Side-chain swaps in a minibinder against a bacterial DUF2283 domain-containing protein

The binder covered a surface of strands and adjoining loops on a bacterial DUF2283 domain-containing protein, where exposed nonpolar side chains lay among acidic ones. All structures and binding changes described here came from computational modelling, and none was measured.

Target sequence: MKLEYDAEADAAYIRLSDKLSHQTEEESDVCIVDYDEKGHVVAIELLSVFGFAGTSLYALVQKGLLSSENAESLLRELRNALVTA

Starting binder, 77 residues: MSEEEFYRVLFRVLFRVLRRIYGKRASAESLFELHREHARYMKKNRITNPEEMIEALYRNFPDFSKEELKEAYEEAR

Backbone model:
């Protein structure tokens, strides 16, 4: 799992798998998700991370696309990135 | 429009452009790199309005007409 945060854009890129993206969907106006051939999440791009990262990640948890443990880990990493940015 | 709103709209316009080029294979990784490049360019050049956004996008995507880019903007706003 790899996370990059860009403070100028307030955007984060999260890679969950090295599998190839088969389909990309705009899940909200602040969340784009790459899926593999079987519909598993391989990557996430988040916008407006300061205000909406939790909302975006927990929406994916609610759909069964991301575990709550992974969402909490990602939010900790994003919080740390916001502090150091 | 606000700076935050401008960059959210920019992001959505870029996604629609990538979708036109690559279809379902437009990826979050490609969009993230493209988005941060364009955001940096527009901040450096003090681009803060839709007309200048479309001009910059046309320079980078000359295969798209300005009308196609304006349509993507209207869908994104």
């Amino acid at each position: 799992m790899k996370l990059e945060y860009d403070a100028e854009a307030d955007a984060a890129y999260i890679r969950l798998s090295d599998k190839l993206s088969h389909q990309t969907e705009e899940e909200s106006d602040v969340c784009i998700v790459d899926y593999d051939e079987k519909g598993h999440v391989v990557a996430i791009e988040l916008l407006s991370v300061f205000g909406f990262a939790g909302t975006s990640l927990y929406a994916l948890v609610q759909k069964g696309l991301l575990s709550s443990e992974n969402a909490e880990s990602l939010l900790r990493e994003l919080r740390n990135a916001l502090v150091t940015a | 429009m606000s700076e935050e709103e401008f960059y959210r709209v920019l992001f959505r316009v870029l996604f629609r452009v990538l979708r036109r080029i690559y279809g379902k294979r437009a990826s979050a990784e490609s969009l993230f790199e493209l988005h941060r490049e364009h955001a940096r360019y527009m901040k450096k050049n003090r681009i803060t309005n839709p007309e200048e956004m479309i001009e910059a996008l046309y320079r980078n995507f000359p295969d798209f007409s300005k009308e196609e880019l304006k349509e993507a903007y209207e869908e994104a706003r």

From binder helix 1, F11 lay against target I32, E45 and L47, and F15 against target T24, E26 and I32. Helix 2 set F32 beside target Y13, while its R36 and R40 paired with an acidic stretch formed by target E4, D6 and E8. Each variant was made from the best binder so far, the incumbent, and swaps always refer to binder residues.

Predicted binding with F11E+K24R worsened greatly. The variant had no reliable bound pose. F11E put a carboxylate where a ring had covered target I32 and L47, next to the acidic target E45, a plausible cause of the loss. Binder K24, in a loop, had only grazed the target.

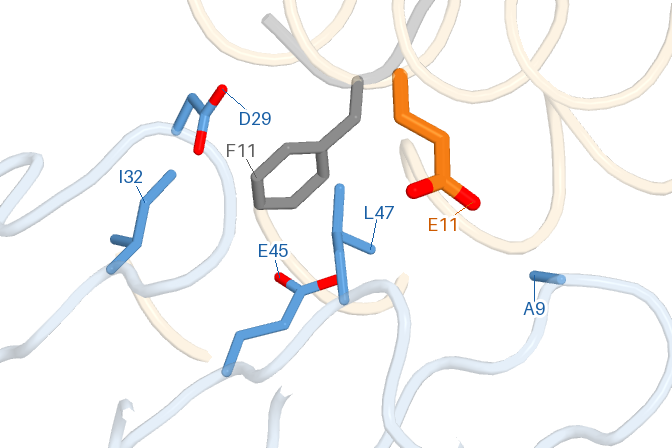
F11E laid onto the earlier design's pose, with the old side chain gray, the new one orange and target residues including I32, E45 and L47 blue. In every panel, a dashed line is a polar contact in that particular model; the text follows the consensus of the predictions, so the two can differ.

With K24R+H35Y made, recognition of the target was expected to continue essentially unaltered. In helix 2, tyrosine kept the histidine's contact with target L47 and also reached target A9 and A11, while binder R24 stayed peripheral. The wider coverage brought no clear benefit.

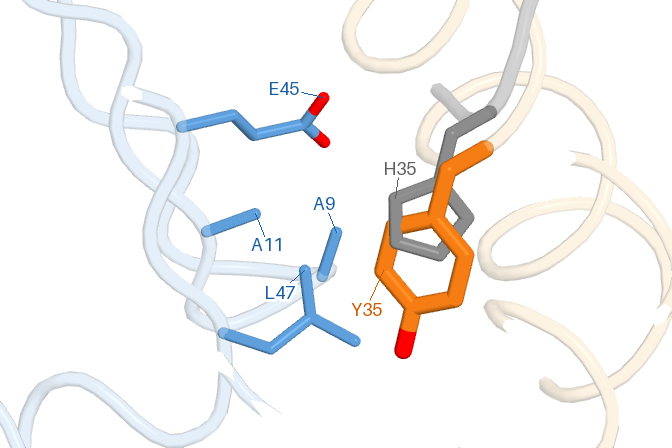
H35Y beside target A9, A11, E45 and L47.

Modelled engagement of the target by the F15Y+H35Y variant persisted almost unchanged. Binder Y15 still lay against target E26 and I32, and traded packing against target T24 for a hydrogen bond to its backbone. Binder Y35 again reached target A9 and A11. The starting design remained the incumbent.

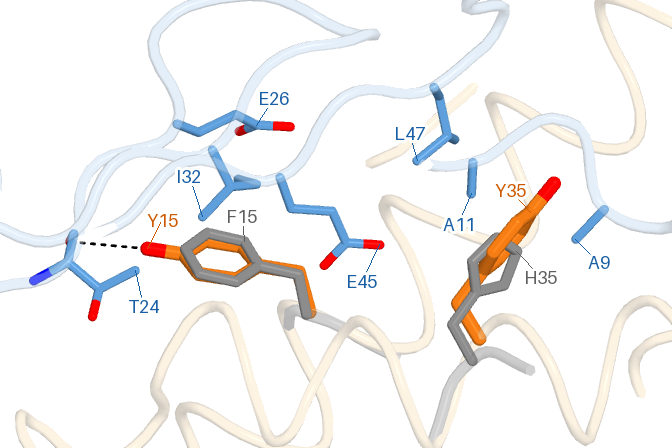
F15Y+H35Y with target A9, A11, T24, E26, I32 and L47.

According to the prediction, R8M+H35M made the binder much worse at holding the target. Both original side chains had rested on target L47, one from each helix, and with methionines no dependable complex emerged. Simply making both neighbours of that leucine nonpolar was apparently not enough.

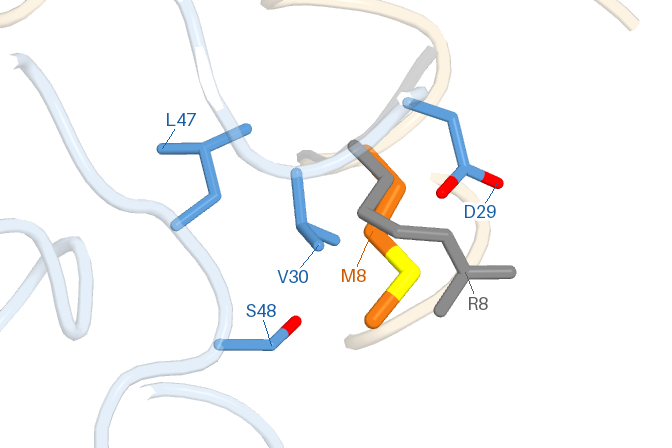
R8M laid onto the earlier pose, near target D29, V30, L47 and S48.

In terms of predicted binding, H35F+A39V made the binder far superior to the incumbent. Binder F35 spanned target A9, A11 and L47, and V39, a turn further along helix 2, pressed against target A9, which alanine had scarcely reached. Binder F11 also spread onto target D29 and V30, and binder R12 moved its salt bridge from target D29 to E26. The new side chains may together have covered the small nonpolar patch more fully. Both swaps were carried forward.

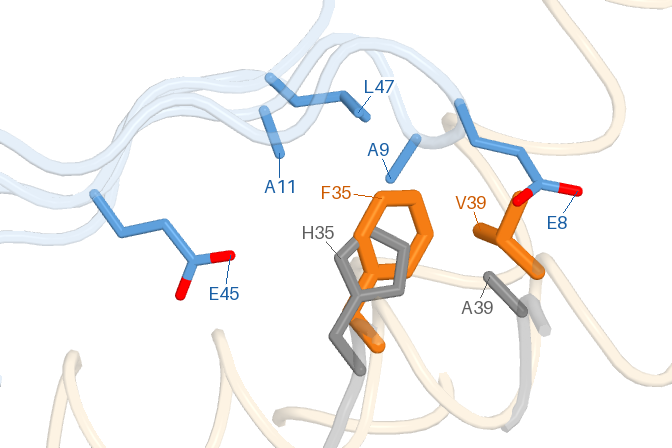
H35F+A39V beside target E8, A9, A11 and L47.

The V39A+A76V form was computed to grip the target far less tightly. Restoring alanine withdrew most of the contact with target A9, while position 76, in binder helix 4, had no lasting target contact before or after. This suggested that binder V39 mattered, although an indirect cost of A76V could not be excluded.

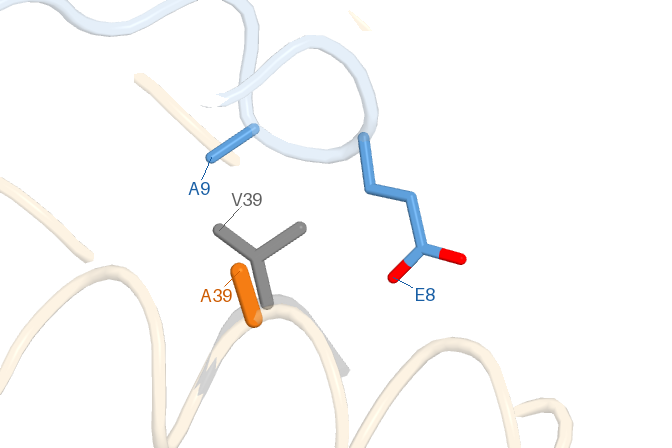
V39A beside target E8 and A9.

Binding with F11I+R40N worsened sharply in the model. No trustworthy pose was found. The swaps removed both the ring spanning target D29, V30, I32, E45 and L47 and the charge paired with target D6 and E8, so either loss could have contributed.

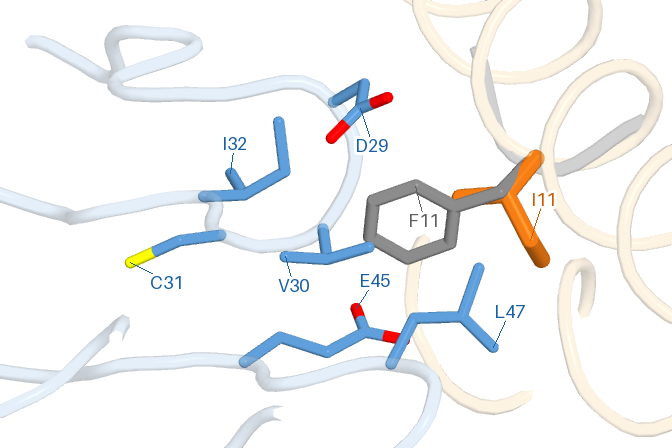
F11I laid onto the earlier pose, among target D29, V30, I32, E45 and L47.

Once L31H+R40K was made, predicted recognition of the target improved. In helix 2, H31 kept the leucine's packing against target I32 and E45 and added a hydrogen bond to that glutamate, which may have suited a partly covered carboxylate. Binder K40 gave up the salt bridges to target D6 and E8, while binder K43 settled against target E8 and binder R8 against target F52. This variant became the incumbent.

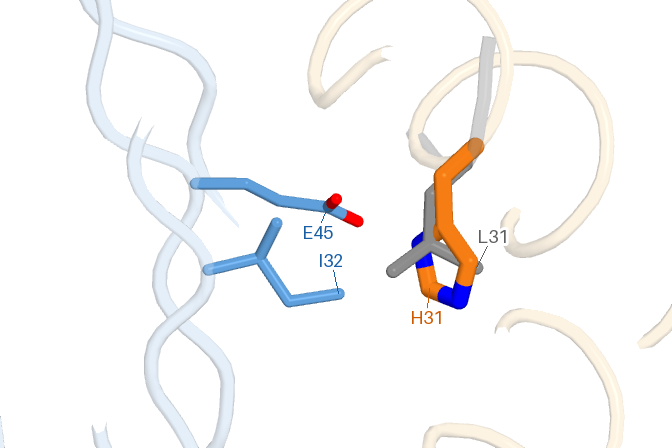
L31H beside target I32 and E45.

Computed engagement of the target by the A26S+F32V variant waned. Binder S26 preserved the loop's backbone hydrogen bond to target T24. In helix 2, V32 still touched target Y13 and E45, but lost target E4, A11 and A12 along with the backbone hydrogen bond to target E45. Valine was probably too small to replace the ring.

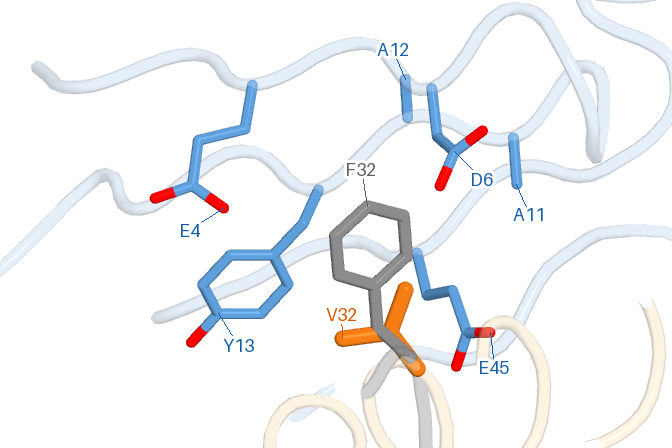
F32V among target E4, A11, A12, Y13 and E45.

According to the prediction, A28I+F32K left the binder much worse at holding the target. The variant could not be placed with confidence. Binder A28 had sat close enough to bond through its backbone to target D34, so a branched side chain may have crowded it, while lysine put a flexible, charged chain in the broad site of binder F32.

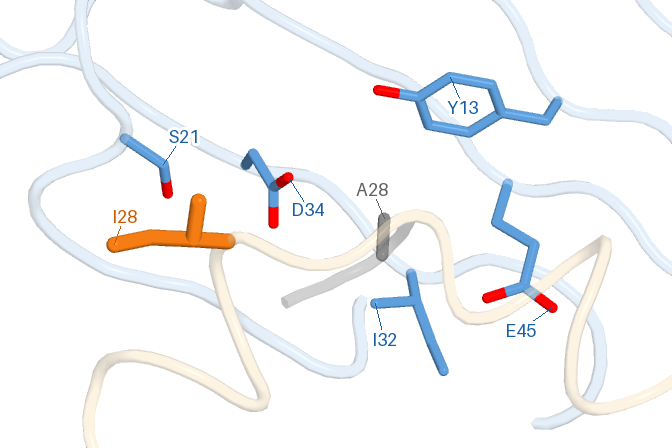
A28I laid onto the earlier pose, near target Y13, I32, D34 and E45.

For binding the target, H31L+A76V was predicted to be far inferior to the incumbent. Leucine still packed against target I32 and E45 but could not hydrogen-bond to the carboxylate, and binder F11 lost contact with target D29. This supported a role for the histidine's polar bond, although A76V, again away from the target, was also present in the other reversal and might have harmed both.

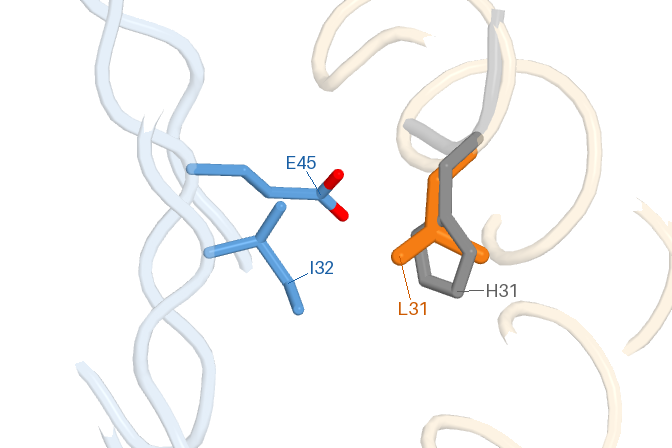
H31L beside target I32 and E45.

The R12L+E33R+R36F form gripped the target far less tightly in the model. It adopted no convincing pose. E33R removed a like-charge pairing with target E4, but R36F removed the partner for salt bridges to target E4 and D6, and R12L took a positive charge away from target D29. Nonpolar side chains probably suited these acidic surroundings poorly.

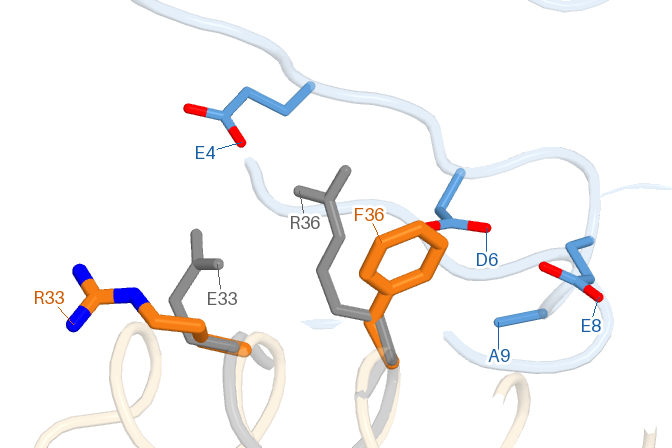
E33R+R36F laid onto the earlier pose, near target E4, D6, E8 and A9.

Predicted binding with R8Q+F35L worsened greatly. In the incumbent, R8 formed a salt bridge with target D29 and lay along target V30, L47 and F52. Glutamine is shorter and uncharged, and leucine offers less surface than phenylalanine to target A9, A11 and L47. Without a reliable pose, both explanations remained tentative.

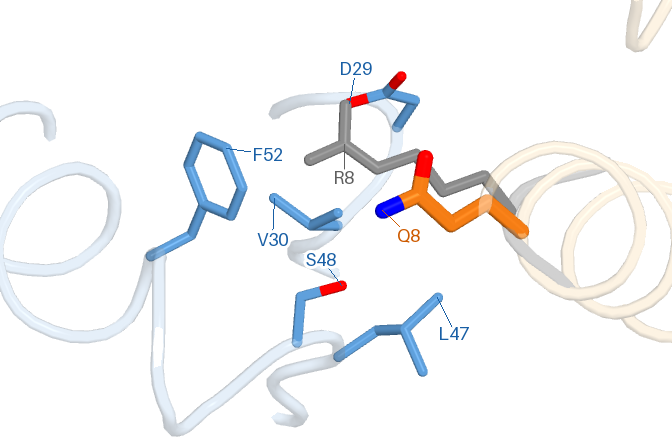
R8Q laid onto the earlier pose, near target D29, V30, L47 and F52.

With R8F+A28Q+K40W made, recognition was expected to deteriorate severely. The binder lost the charge facing target D29, gained bulk beside target D34 and carried a large ring where lysine had skimmed target E8. The resulting complex was too uncertain to show which change mattered.

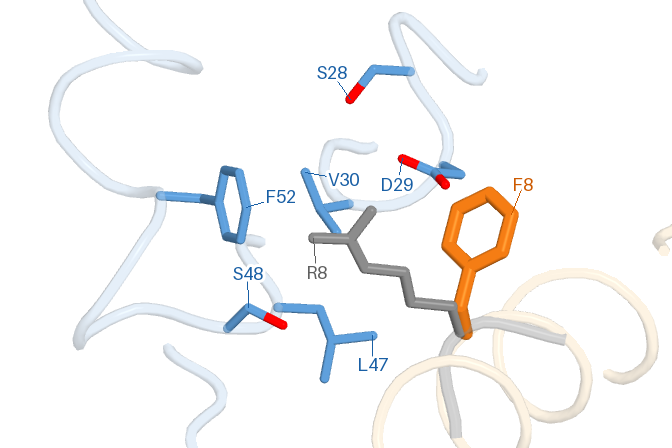
R8F laid onto the earlier pose, near target D29, V30, L47 and F52.

Modelled engagement by the R8K+A26R+A28G variant waned steeply. Binder K8 kept the salt bridge to target D29 but no longer reached target F52. Backbone hydrogen bonds were lost from binder position 26 to target T24 and from binder F32 to target E45. Binder G28 still bonded to target D34, although glycine may have loosened the start of helix 2.

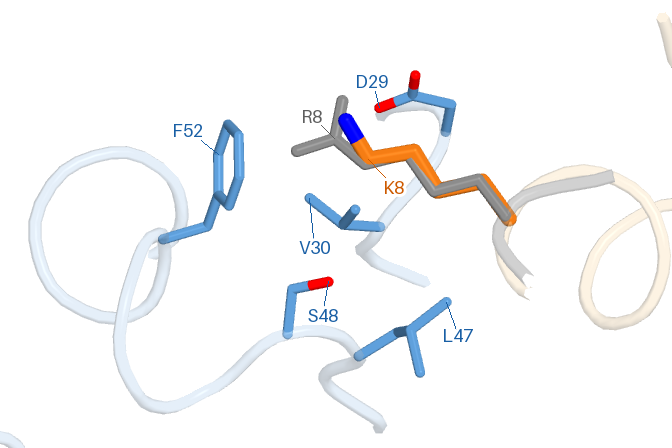
R8K beside target D29, V30, L47 and F52.

The prediction was that Y7N+F11I+S27N made the binder much worse at holding the target. Binder I11 retained only target L47, giving up target D29, V30, I32 and E45, whereas binder positions 7 and 27 stayed marginal. Loss of the ring was the likeliest cause, consistent with the earlier variant containing F11I.

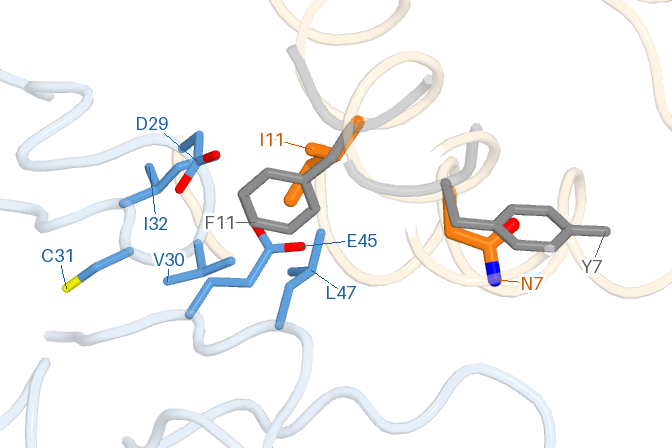
Y7N+F11I with target D29, V30, I32, E45 and L47.

In terms of computed binding, R19K+S27T+F64V made the binder superior to the incumbent. In helix 1, K19 kept the arginine's hydrogen bond to the backbone of target T24. In the binder's loops, T27 only brushed target S21, T24 and D34, and V64 made no persistent target contact. The contacts did not explain the gain, and all three swaps were carried forward.

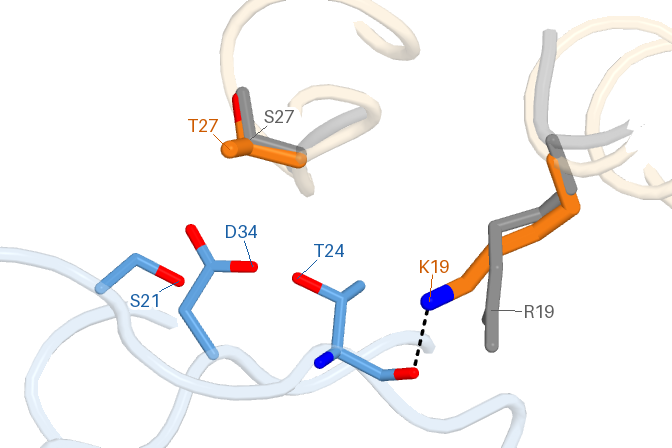
R19K+S27T near target S21, T24 and D34.

The F11Y+H31F form was predicted to grip the target far less tightly. Binder Y11 kept the ring's packing and added hydrogen bonds to target E45 and the backbone of target C31. However, binder positions 31 and 32 lost their hydrogen bonds to target E45, and binder R8 left target L47. The new bonds apparently did not compensate.

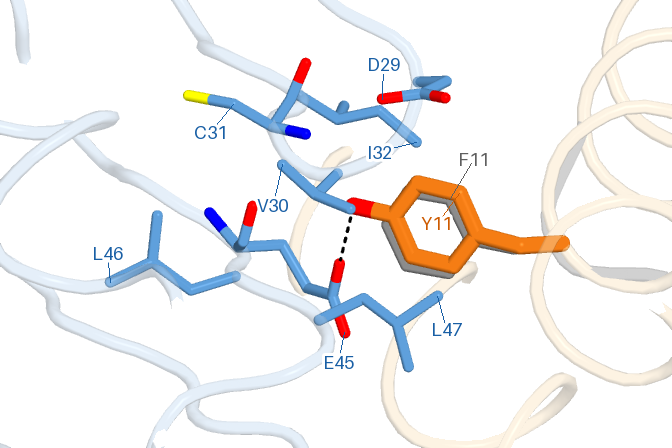
F11Y among target V30, C31, I32, E45 and L47.

Computed binding with F11Y+A28L+F35L worsened greatly. Binder Y11 bonded to the backbone of target I32 and E45, and binder L28 spread onto residues including target Y13, A43 and I44. Yet binder L35 made only glancing contacts, binder K19 and A26 lost their bonds to target T24, and binder H31 left target I32. Bulk at position 28 may have displaced its neighbours while the smaller residue at 35 uncovered the nonpolar patch.

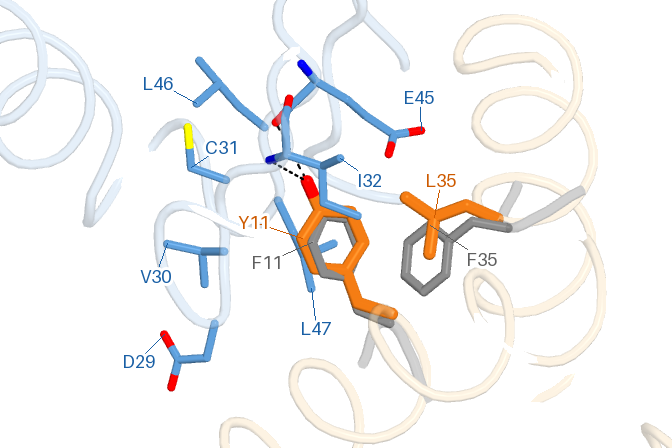
F11Y+F35L with target V30, C31, I32, E45 and L47.

The best design overall carried R19K+S27T+L31H+H35F+A39V+R40K+F64V. Its interface was modelled with confidence, and it was predicted to bind far better than the starting design.

Final binder: MSEEEFYRVLFRVLFRVLKRIYGKRATAESHFELFREHVKYMKKNRITNPEEMIEALYRNFPDVSKEELKEAYEEAR

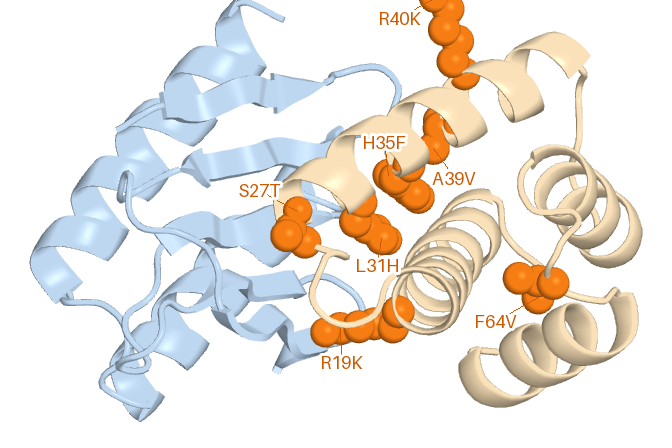
The whole final complex, with the target pale blue, the binder pale orange and side chains that differ from the start as orange spheres.

Because swaps always came in groups, preferences at single positions remained inferences. The predictions favored phenylalanine at binder position 11 over target I32 and L47, at 32 beside target Y13, and at 35 over target A9, A11 and L47, accompanied by valine at 39. Binder position 15 appeared to accept phenylalanine or tyrosine. At binder position 31 they favored histidine, which both packed and hydrogen-bonded to target E45.

Around this core, the predictions favored arginine at binder positions 8, 12 and 36, facing target D29, E4 and D6, whereas the salt bridges from binder position 40 appeared dispensable. They also favored alanine at binder positions 26 and 28, with backbone bonds to target T24 and D34 intact. They disfavored variants that shrank or charged the core rings, put tyrosine at 11, replaced the arginines at 8, 12 or 36, or put glycine or a bulky residue at 28, even when new contacts appeared.